The target was a bacterial nicotinamidase.

Target sequence: MINKMIAGAGMKIFKGGIQMEVSMDKDHTGVIVVDVQGDFTHFKKGSLAVQNTDQDYIDAVLSTTKQLKSKGYKIFATQDFHPENHISFYTSHKNKSAYETIDVEGRTQVLWPPHCVRGAENTEILIDKNLFTATIQKGMNPKYDSYSGFFDDVGMATGLDDLLKSHGITTLLIYGLATDYCVKATAMDALKSGFKVILVEELCKGVALDTTASALEEMRSAGIKIISRVSDLPSF

Starting minibinder sequence: MTDDERRLFGFAMAIAHFLRKLRDRYGDVDEDQVRAEVREAMRRVGADPNDPAEFRKHFRAVVAQHGLDL

Folding the sequences together gives this model.
Amino acid sequence: MINKMIAGAGMKIFKGGIQMEVSMDKDHTGVIVVDVQGDFTHFKKGSLAVQNTDQDYIDAVLSTTKQLKSKGYKIFATQDFHPENHISFYTSHKNKSAYETIDVEGRTQVLWPPHCVRGAENTEILIDKNLFTATIQKGMNPKYDSYSGFFDDVGMATGLDDLLKSHGITTLLIYGLATDYCVKATAMDALKSGFKVILVEELCKGVALDTTASALEEMRSAGIKIISRVSDLPSF
Amino acid sequence: MTDDERRLFGFAMAIAHFLRKLRDRYGDVDEDQVRAEVREAMRRVGADPNDPAEFRKHFRAVVAQHGLDL
């Protein structure tokens, strides 16, 4: 009985006694799972772990992504994927400590603990990769960091925009890590690239409460639709 | 991201790192309470609220005042 409202038909909206059907077009809606990797989770004791990223979080992301795939949505992932000598690592610079900043050609570069290094276990995406139509790796150039899944810090494209458009995608469901940084950057760049954007808040985890609240408000003000869970979608 | 947003991101992750070290050593920690105590200590001496080195210094001092070691 409950599943009848999910399959292929939009949620009906009453307005003055007339039903107005709203539905998701699965053929033109893609999913982006942002940076759900060992180094960003407490579950894997990652070097840049985001709070509230235990086993229950990973299981929720996996379960929901499986449901979306089974309903016909194409699933894409982004992956931080750095060389050992990446500019963003404090270990790549003499006499520097983690979380310091340096100026690089007029840009502020934060220096992180080494994370998401190519070949390391905690660089792996933590949900079943067989679910993904494609994975976009980012931060591979040793000179440039990339918080957004779409563009690096100097505006060079990752290829995600072209890939999504080659699949006919016009609407994106976005979730992952972290709400206030890589998720926000990816969602905002998706808007700039012409996509309709829906953020699934329950599957996002933020670094801090205040920056998460600010990021959600900024995304909402920019025109990103924020839903609590995927069951809130009209055609879920 | 702007340069200021990058600095704030680095600062937020630094705070999260230090709070994680407290949590790993001592168990459940009221992270918002710790942040508030550190910010108040910084305010009392006019320290730059956006300087991670100043936050680290005052964080360690607050932790020590509670008889804890980092």

All structures, and all judgments of whether an edit helped binding, were computed rather than measured.

## Variant 1: R7S

The R7S variant was predicted to be a worse binder than the starting design. Arg7, on the binder's first helix, had lain against Thr108 in a target strand and hydrogen bonded to it. Serine can also form hydrogen bonds, but it was probably too short to span that gap. The variant could not be placed reliably on the target, so its new contacts were unknown.

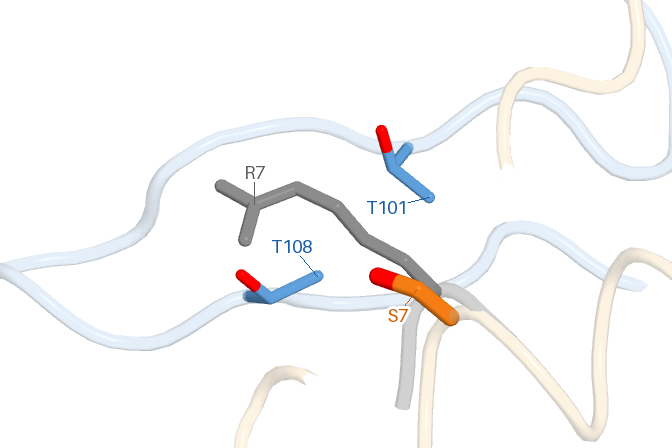
R7S near target Thr101 and Thr108, with the old side chain gray, the new one orange and target residues blue. The close-ups each come from a single predicted structure, whose polar contacts are dashed; the discussion ignores those that don't recur across predictions.

## Variant 2: E5R and R6F

E5R and R6F were evaluated together, and the prediction was strongly unfavorable. Binder Glu5 had formed a salt bridge with target Lys184, despite the like charge of target Glu218 nearby. Binder Arg6 had paired with target Asp153 and rested on Thr108. No dependable pose emerged, but reversing one charge and removing the other presumably cost both salt bridges.

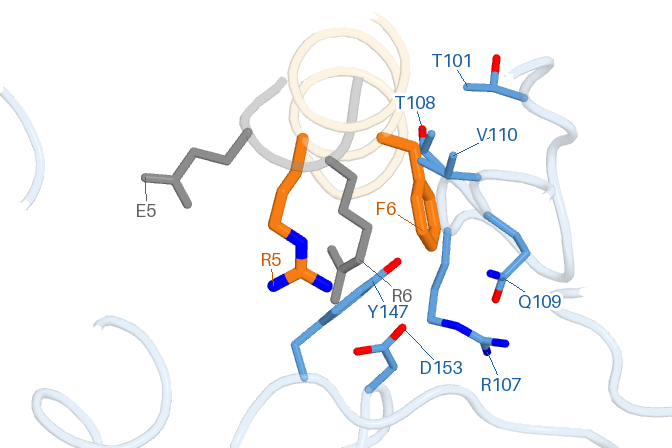
The R6F and E5R variant laid onto the earlier pose, near target Arg107, Thr108, Tyr147 and Asp153.

## Variant 3: F9T and A12I

Built from the starting design, the variant with F9T and A12I was modelled as much the weaker binder. Binder Phe9 had nestled against the target's aromatic Trp112, Tyr147 and Tyr181, while binder Ala12 only grazed Tyr181 and Val207. Small, polar threonine may have offered too little nonpolar surface, although the pose was uncertain and the two edits could not be separated.

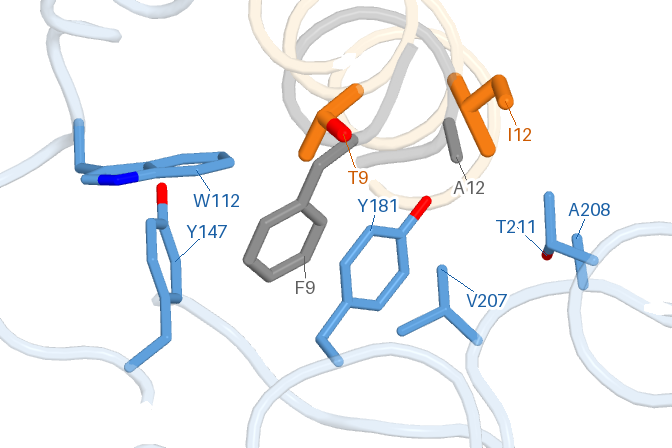
F9T and A12I beside target Trp112, Tyr147, Tyr181 and Val207.

## Variant 4: H17M

With H17M, the binder's predicted hold on the target loosened. His17, farther along the first helix, had leaned on target Tyr99. A flat ring may suit that tyrosine better than a flexible methionine chain does, but the new side chain's position was unresolved.

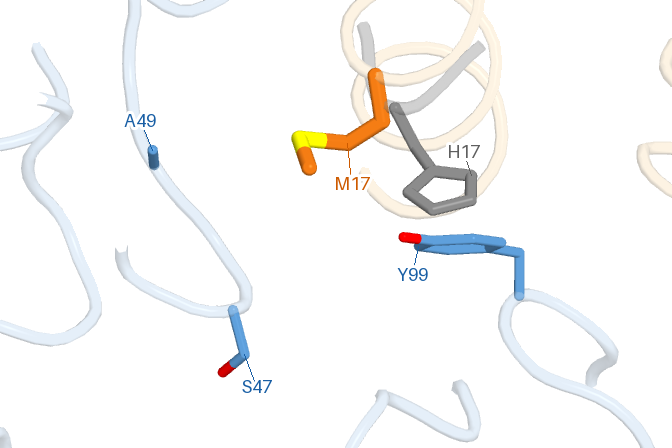
H17M with target Ser47, Ala49 and Tyr99.

## Variant 5: F9W and M13V

Between the starting design and the variant with F9W and M13V, the better predicted binder was the starting design. Binder Met13 had reached a hydrophobic patch of target Leu48, Tyr99, Trp112 and Val207, sharing Trp112 with binder Phe9. Tryptophan might have crowded the aromatic cluster, or valine might have fallen short of the patch. Without a trustworthy pose, both explanations stayed open.

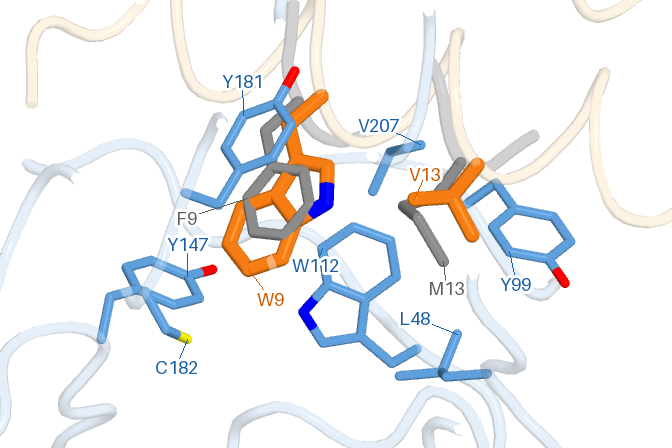
F9W and M13V among target Leu48, Tyr99, Trp112, Tyr147, Tyr181 and Val207.

## Variant 6: F9P

In the calculations, F9P appeared to compromise binding severely. Proline has little of the surface that Phe9 had presented to the target's three aromatic residues. It also lacks the backbone amide hydrogen that helps hold a helix together, so it may have disturbed neighboring contacts too. No clear binding arrangement was found.

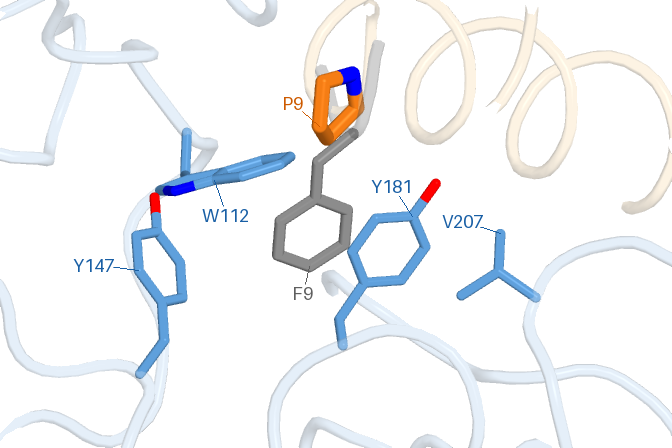
F9P laid onto the earlier pose, with target Trp112, Tyr147, Tyr181 and Val207.

## Variant 7: A14V and R35L

The variant carrying A14V and R35L was predicted to be a far worse binder than the starting design. Binder Ala14 had sat against target Tyr99, and Arg35, on the binder's second helix, had only brushed target Val207 and Ala208. Valine is bulkier than alanine and less suited to helices, which may have mattered, but the placement was unreliable and R35L could also have contributed.

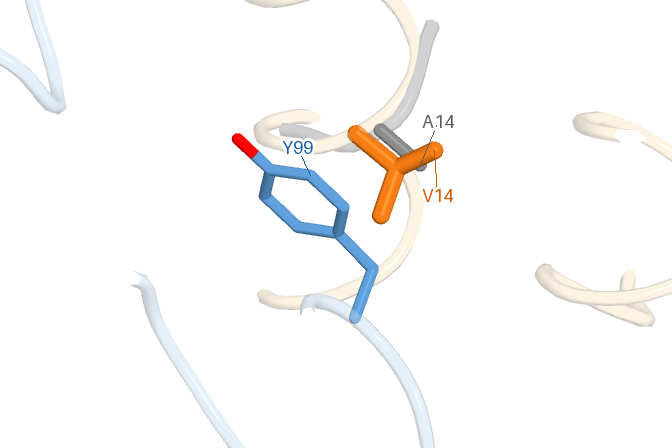
A14V next to target Tyr99.

## Variant 8: R7V

R7V was assessed for its effect on binding, and the computed verdict was strongly unfavorable. Valine's side chain could not replace the hydrogen bond from binder Arg7 to target Thr108. Although the new contacts were undetermined, this result and the milder loss with serine suggested that both reach and polarity mattered here.

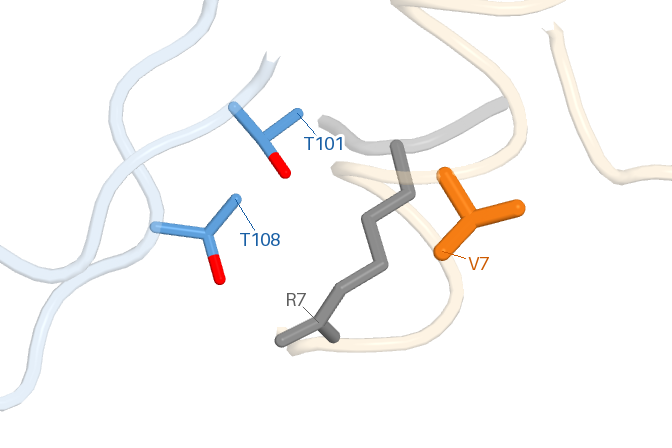
R7V laid onto the earlier pose, beside target Thr101 and Thr108.

## Variant 9: R7Q and E31Q

Adding R7Q and E31Q to the starting design gave a much weaker predicted binder, with no well-defined pose. Glutamine is polar, but shorter than arginine and uncharged, so it may not have preserved the contact with target Thr108. Glu31, on the binder's second helix, had scarcely met target Gln51, yet the loss of its charge could not be excluded as a cause.

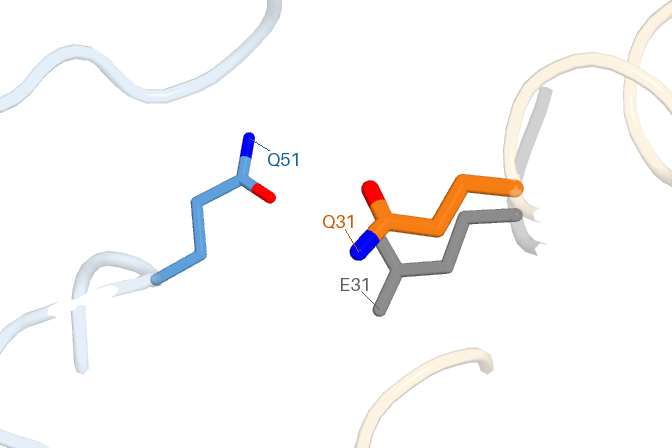
E31Q laid onto the earlier pose, near target Gln51.

## Variant 10: H17I

With H17I, the modelled grip on the target weakened, and the binder's placement became uncertain. Like methionine, isoleucine offered hydrophobic surface in place of the histidine ring that had met target Tyr99. The two losses suggested that hydrophobicity alone was not enough, and that histidine's shape or polarity counted.

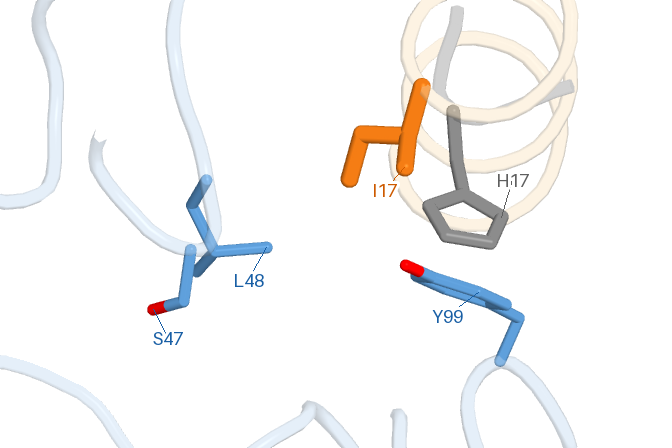
H17I with target Ser47, Leu48 and Tyr99.

## Variant 11: R6H

Of the starting design and the R6H variant, the former was expected to bind better. Histidine is shorter than arginine and mostly uncharged at neutral pH, so it probably could not maintain the salt bridge to target Asp153. The pose was too doubtful to confirm this, but the edit showed that binder position 6 mattered by itself.

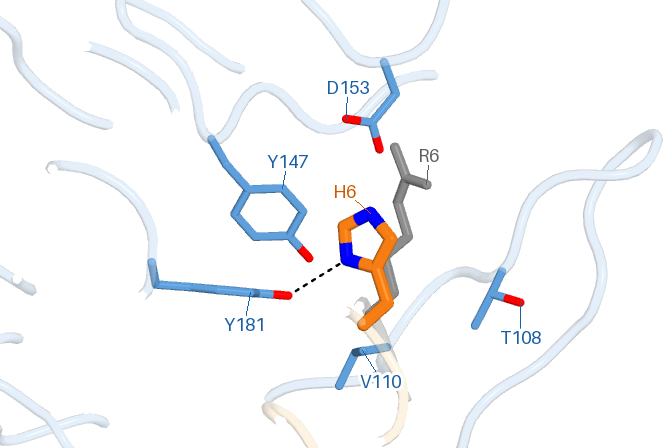
R6H near target Thr108, Val110, Tyr147 and Asp153.

## Variant 12: F9H

F9H appeared to weaken predicted binding greatly. Histidine kept a ring at binder position 9, but a smaller and more polar one. The model settled on no convincing arrangement; a reasonable inference was that target Trp112, Tyr147 and Tyr181 favored a nonpolar partner, and that aromaticity alone did not suffice.

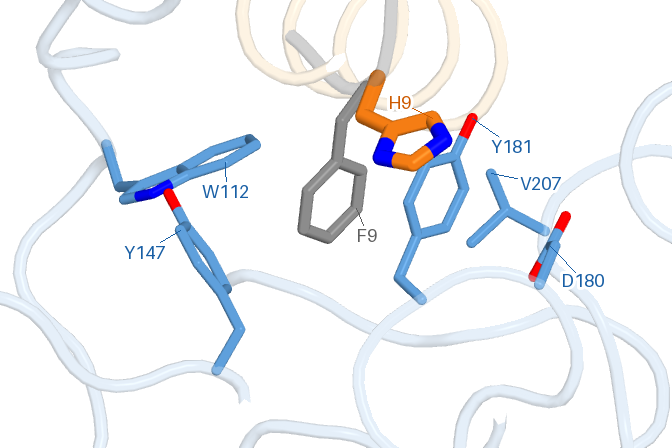
F9H laid onto the earlier pose, among target Trp112, Tyr147, Asp180 and Tyr181.

## Variant 13: M13L

The M13L variant was computed to be a far worse binder than the starting design, which remained the best design so far. Leucine is similarly hydrophobic, but branches where methionine is slender and flexible. Valine, tried earlier in a pair, also branches. An unbranched chain may fit best among target Leu48, Tyr99, Trp112 and Val207, though leucine's contacts could not be established.

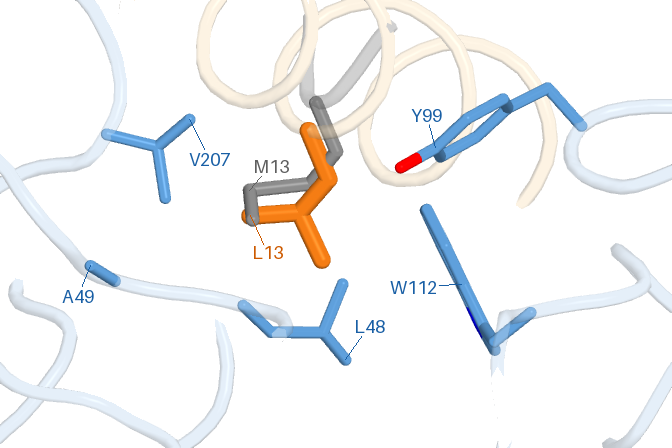
M13L among target Leu48, Tyr99, Trp112 and Val207.

## Variant 14: A12H

A12H was evaluated next, and the prediction was favorable. Binder Ala12 had hardly reached target Tyr181 and Val207, whereas the larger histidine settled against Ala208.

The binder's second helix also gained contacts: Glu31 met target Gln51, Asp32 hydrogen bonded to the backbone of target Leu209, and Arg35 rested on target Ala208. Filling unused space may have helped seat this side of the binder. A12H was carried forward.

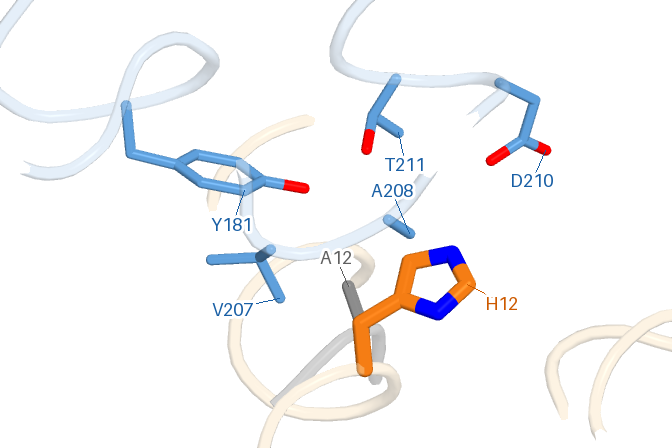
A12H beside target Tyr181, Val207, Ala208 and Asp210.

## Variant 15: D3N

The D3N variant, built from the best design so far, was the stronger predicted binder. Asp3, at the start of the first helix, had touched target Thr108 and hydrogen bonded to its backbone and side chain. Asparagine kept these contacts, added a hydrogen bond to the backbone of target Gly106 and lay against Arg107.

Unlike charged aspartate, asparagine's side chain can donate hydrogen bonds to backbone carbonyls, which plausibly explained the gain. The three recently gained second-helix contacts disappeared, so the improvement did not depend on them. D3N was kept alongside A12H.

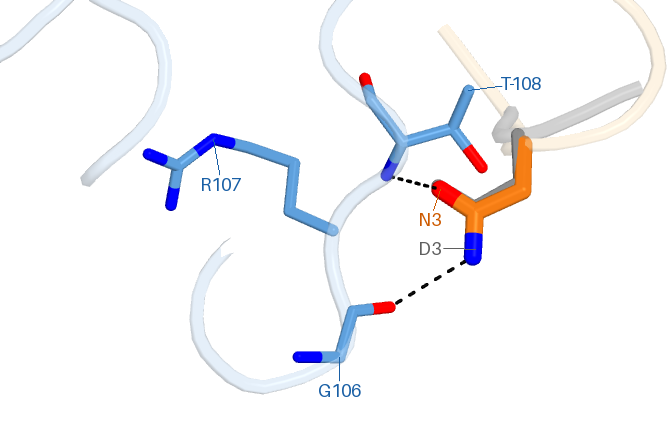
D3N with target Gly106, Arg107 and Thr108.

## Variant 16: N3Y and A14E

With N3Y and A14E, the predicted hold loosened relative to the best design so far. Binder Tyr3 still touched target Thr108 but lost asparagine's hydrogen bonds and its contact with Arg107. Binder Glu14 met target Tyr99, as alanine had.

Elsewhere, binder Arg6 gained a hydrogen bond to the Thr108 backbone, while Arg7 lost its bond to Thr108 and Leu8 left target Thr211. The thinner hydrogen-bond network was a plausible cause, though the new charge at position 14 may have contributed. Neither edit was kept.

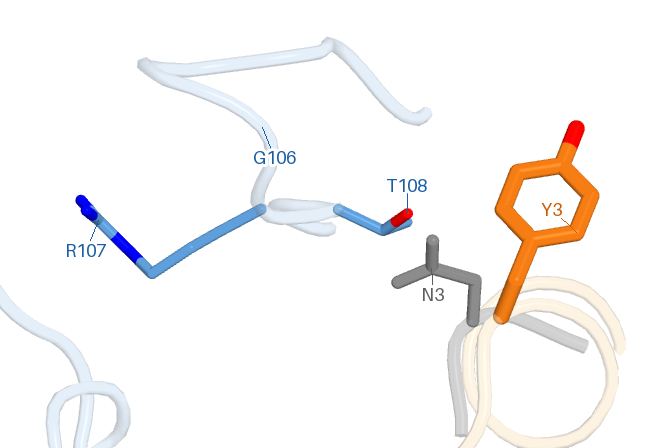
N3Y beside target Gly106, Arg107 and Thr108.

## Variant 17: F9I and G10S

Between the best design so far and the variant with F9I and G10S, neither was clearly the better predicted binder. Binder Phe9 had contacted target Trp112, Tyr147, Tyr181 and Val207, with a hydrogen bond from its backbone to Tyr181. Isoleucine lost that bond and lay against Asp180, Tyr181 and Thr211.

Where binder Gly10 had made only glancing contact, serine touched target Val110 and hydrogen bonded to the Tyr99 backbone. Binder Arg6 gained a bond to the target's Thr108 backbone, and Met1 left target Tyr147. Gains and losses may have cancelled, and the pair was not carried forward.

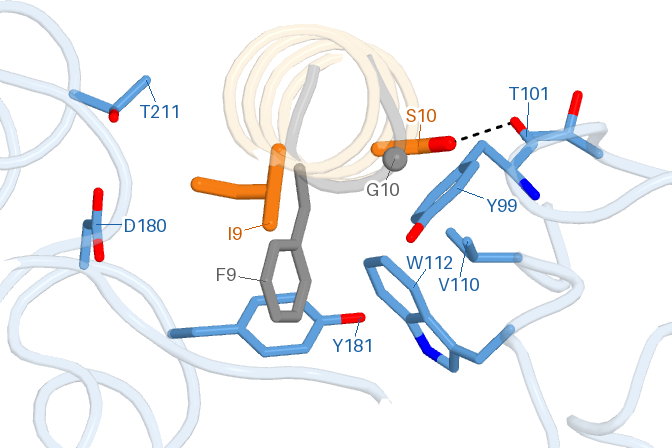
F9I and G10S among target Tyr99, Val110, Trp112, Asp180, Tyr181 and Thr211.

## Variant 18: E5D and R56E

Together, E5D and R56E appeared to boost predicted binding greatly. The shorter binder Asp5 kept the salt bridge to target Lys184, no longer sat close to the like-charged Glu218, and hydrogen bonded through its backbone to Tyr181.

Arg56, on the binder's third helix, had rested on target Tyr99, whereas Glu56 made no lasting target contact. Binder Phe18 and Arg44 now met Tyr99, and Arg44 hydrogen bonded to the backbone of target Ala98. Reduced repulsion, repacking around Tyr99 or both could have explained the gain, as neither edit was tested alone. Both were kept.

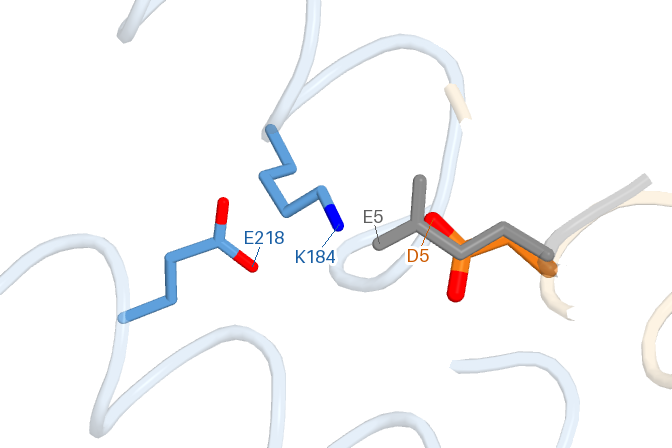
E5D with target Lys184 and Glu218.

## The final design and the target's preferences

The best design overall combined D3N, E5D, A12H and R56E. It was predicted to bind far better than the starting design, and its interface was modelled with confidence.

Final sequence: MTNDDRRLFGFHMAIAHFLRKLRDRYGDVDEDQVRAEVREAMRRVGADPNDPAEFEKHFRAVVAQHGLDL

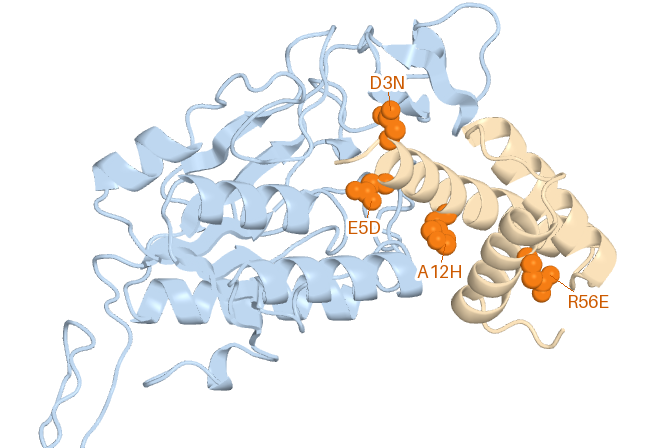
The whole final complex, with the target pale blue, the binder pale orange and side chains that differ from the start as orange spheres.

The predictions favored a hydrophobic center on the binder's first helix: Phe9 against target Trp112, Tyr147, Tyr181 and Val207, and unbranched Met13 against Leu48, Tyr99, Trp112 and Val207. Isoleucine at position 9 was tolerated alongside Ser10. Target Tyr99 also gathered the binder's small Ala14, the rings of His17 and Phe18, and Arg44.

Around that center, they favored matched polar groups. Binder position 3 preferred an amide that could bond to the target backbone, and positions 6 and 7 preferred long arginines reaching target Asp153 and Thr108. A short acid at position 5, facing target Lys184, did well in combination with Glu56. Histidine suited position 12, where it ultimately touched target Ala208 and hydrogen bonded to Asp210.

The predictions argued against proline or histidine at position 9, leucine at 13, methionine or isoleucine at 17, and shorter replacements for Arg6 or Arg7. They also cautioned against a positive charge at 5, tyrosine at 3 and larger residues at 14, although that evidence came only from paired edits.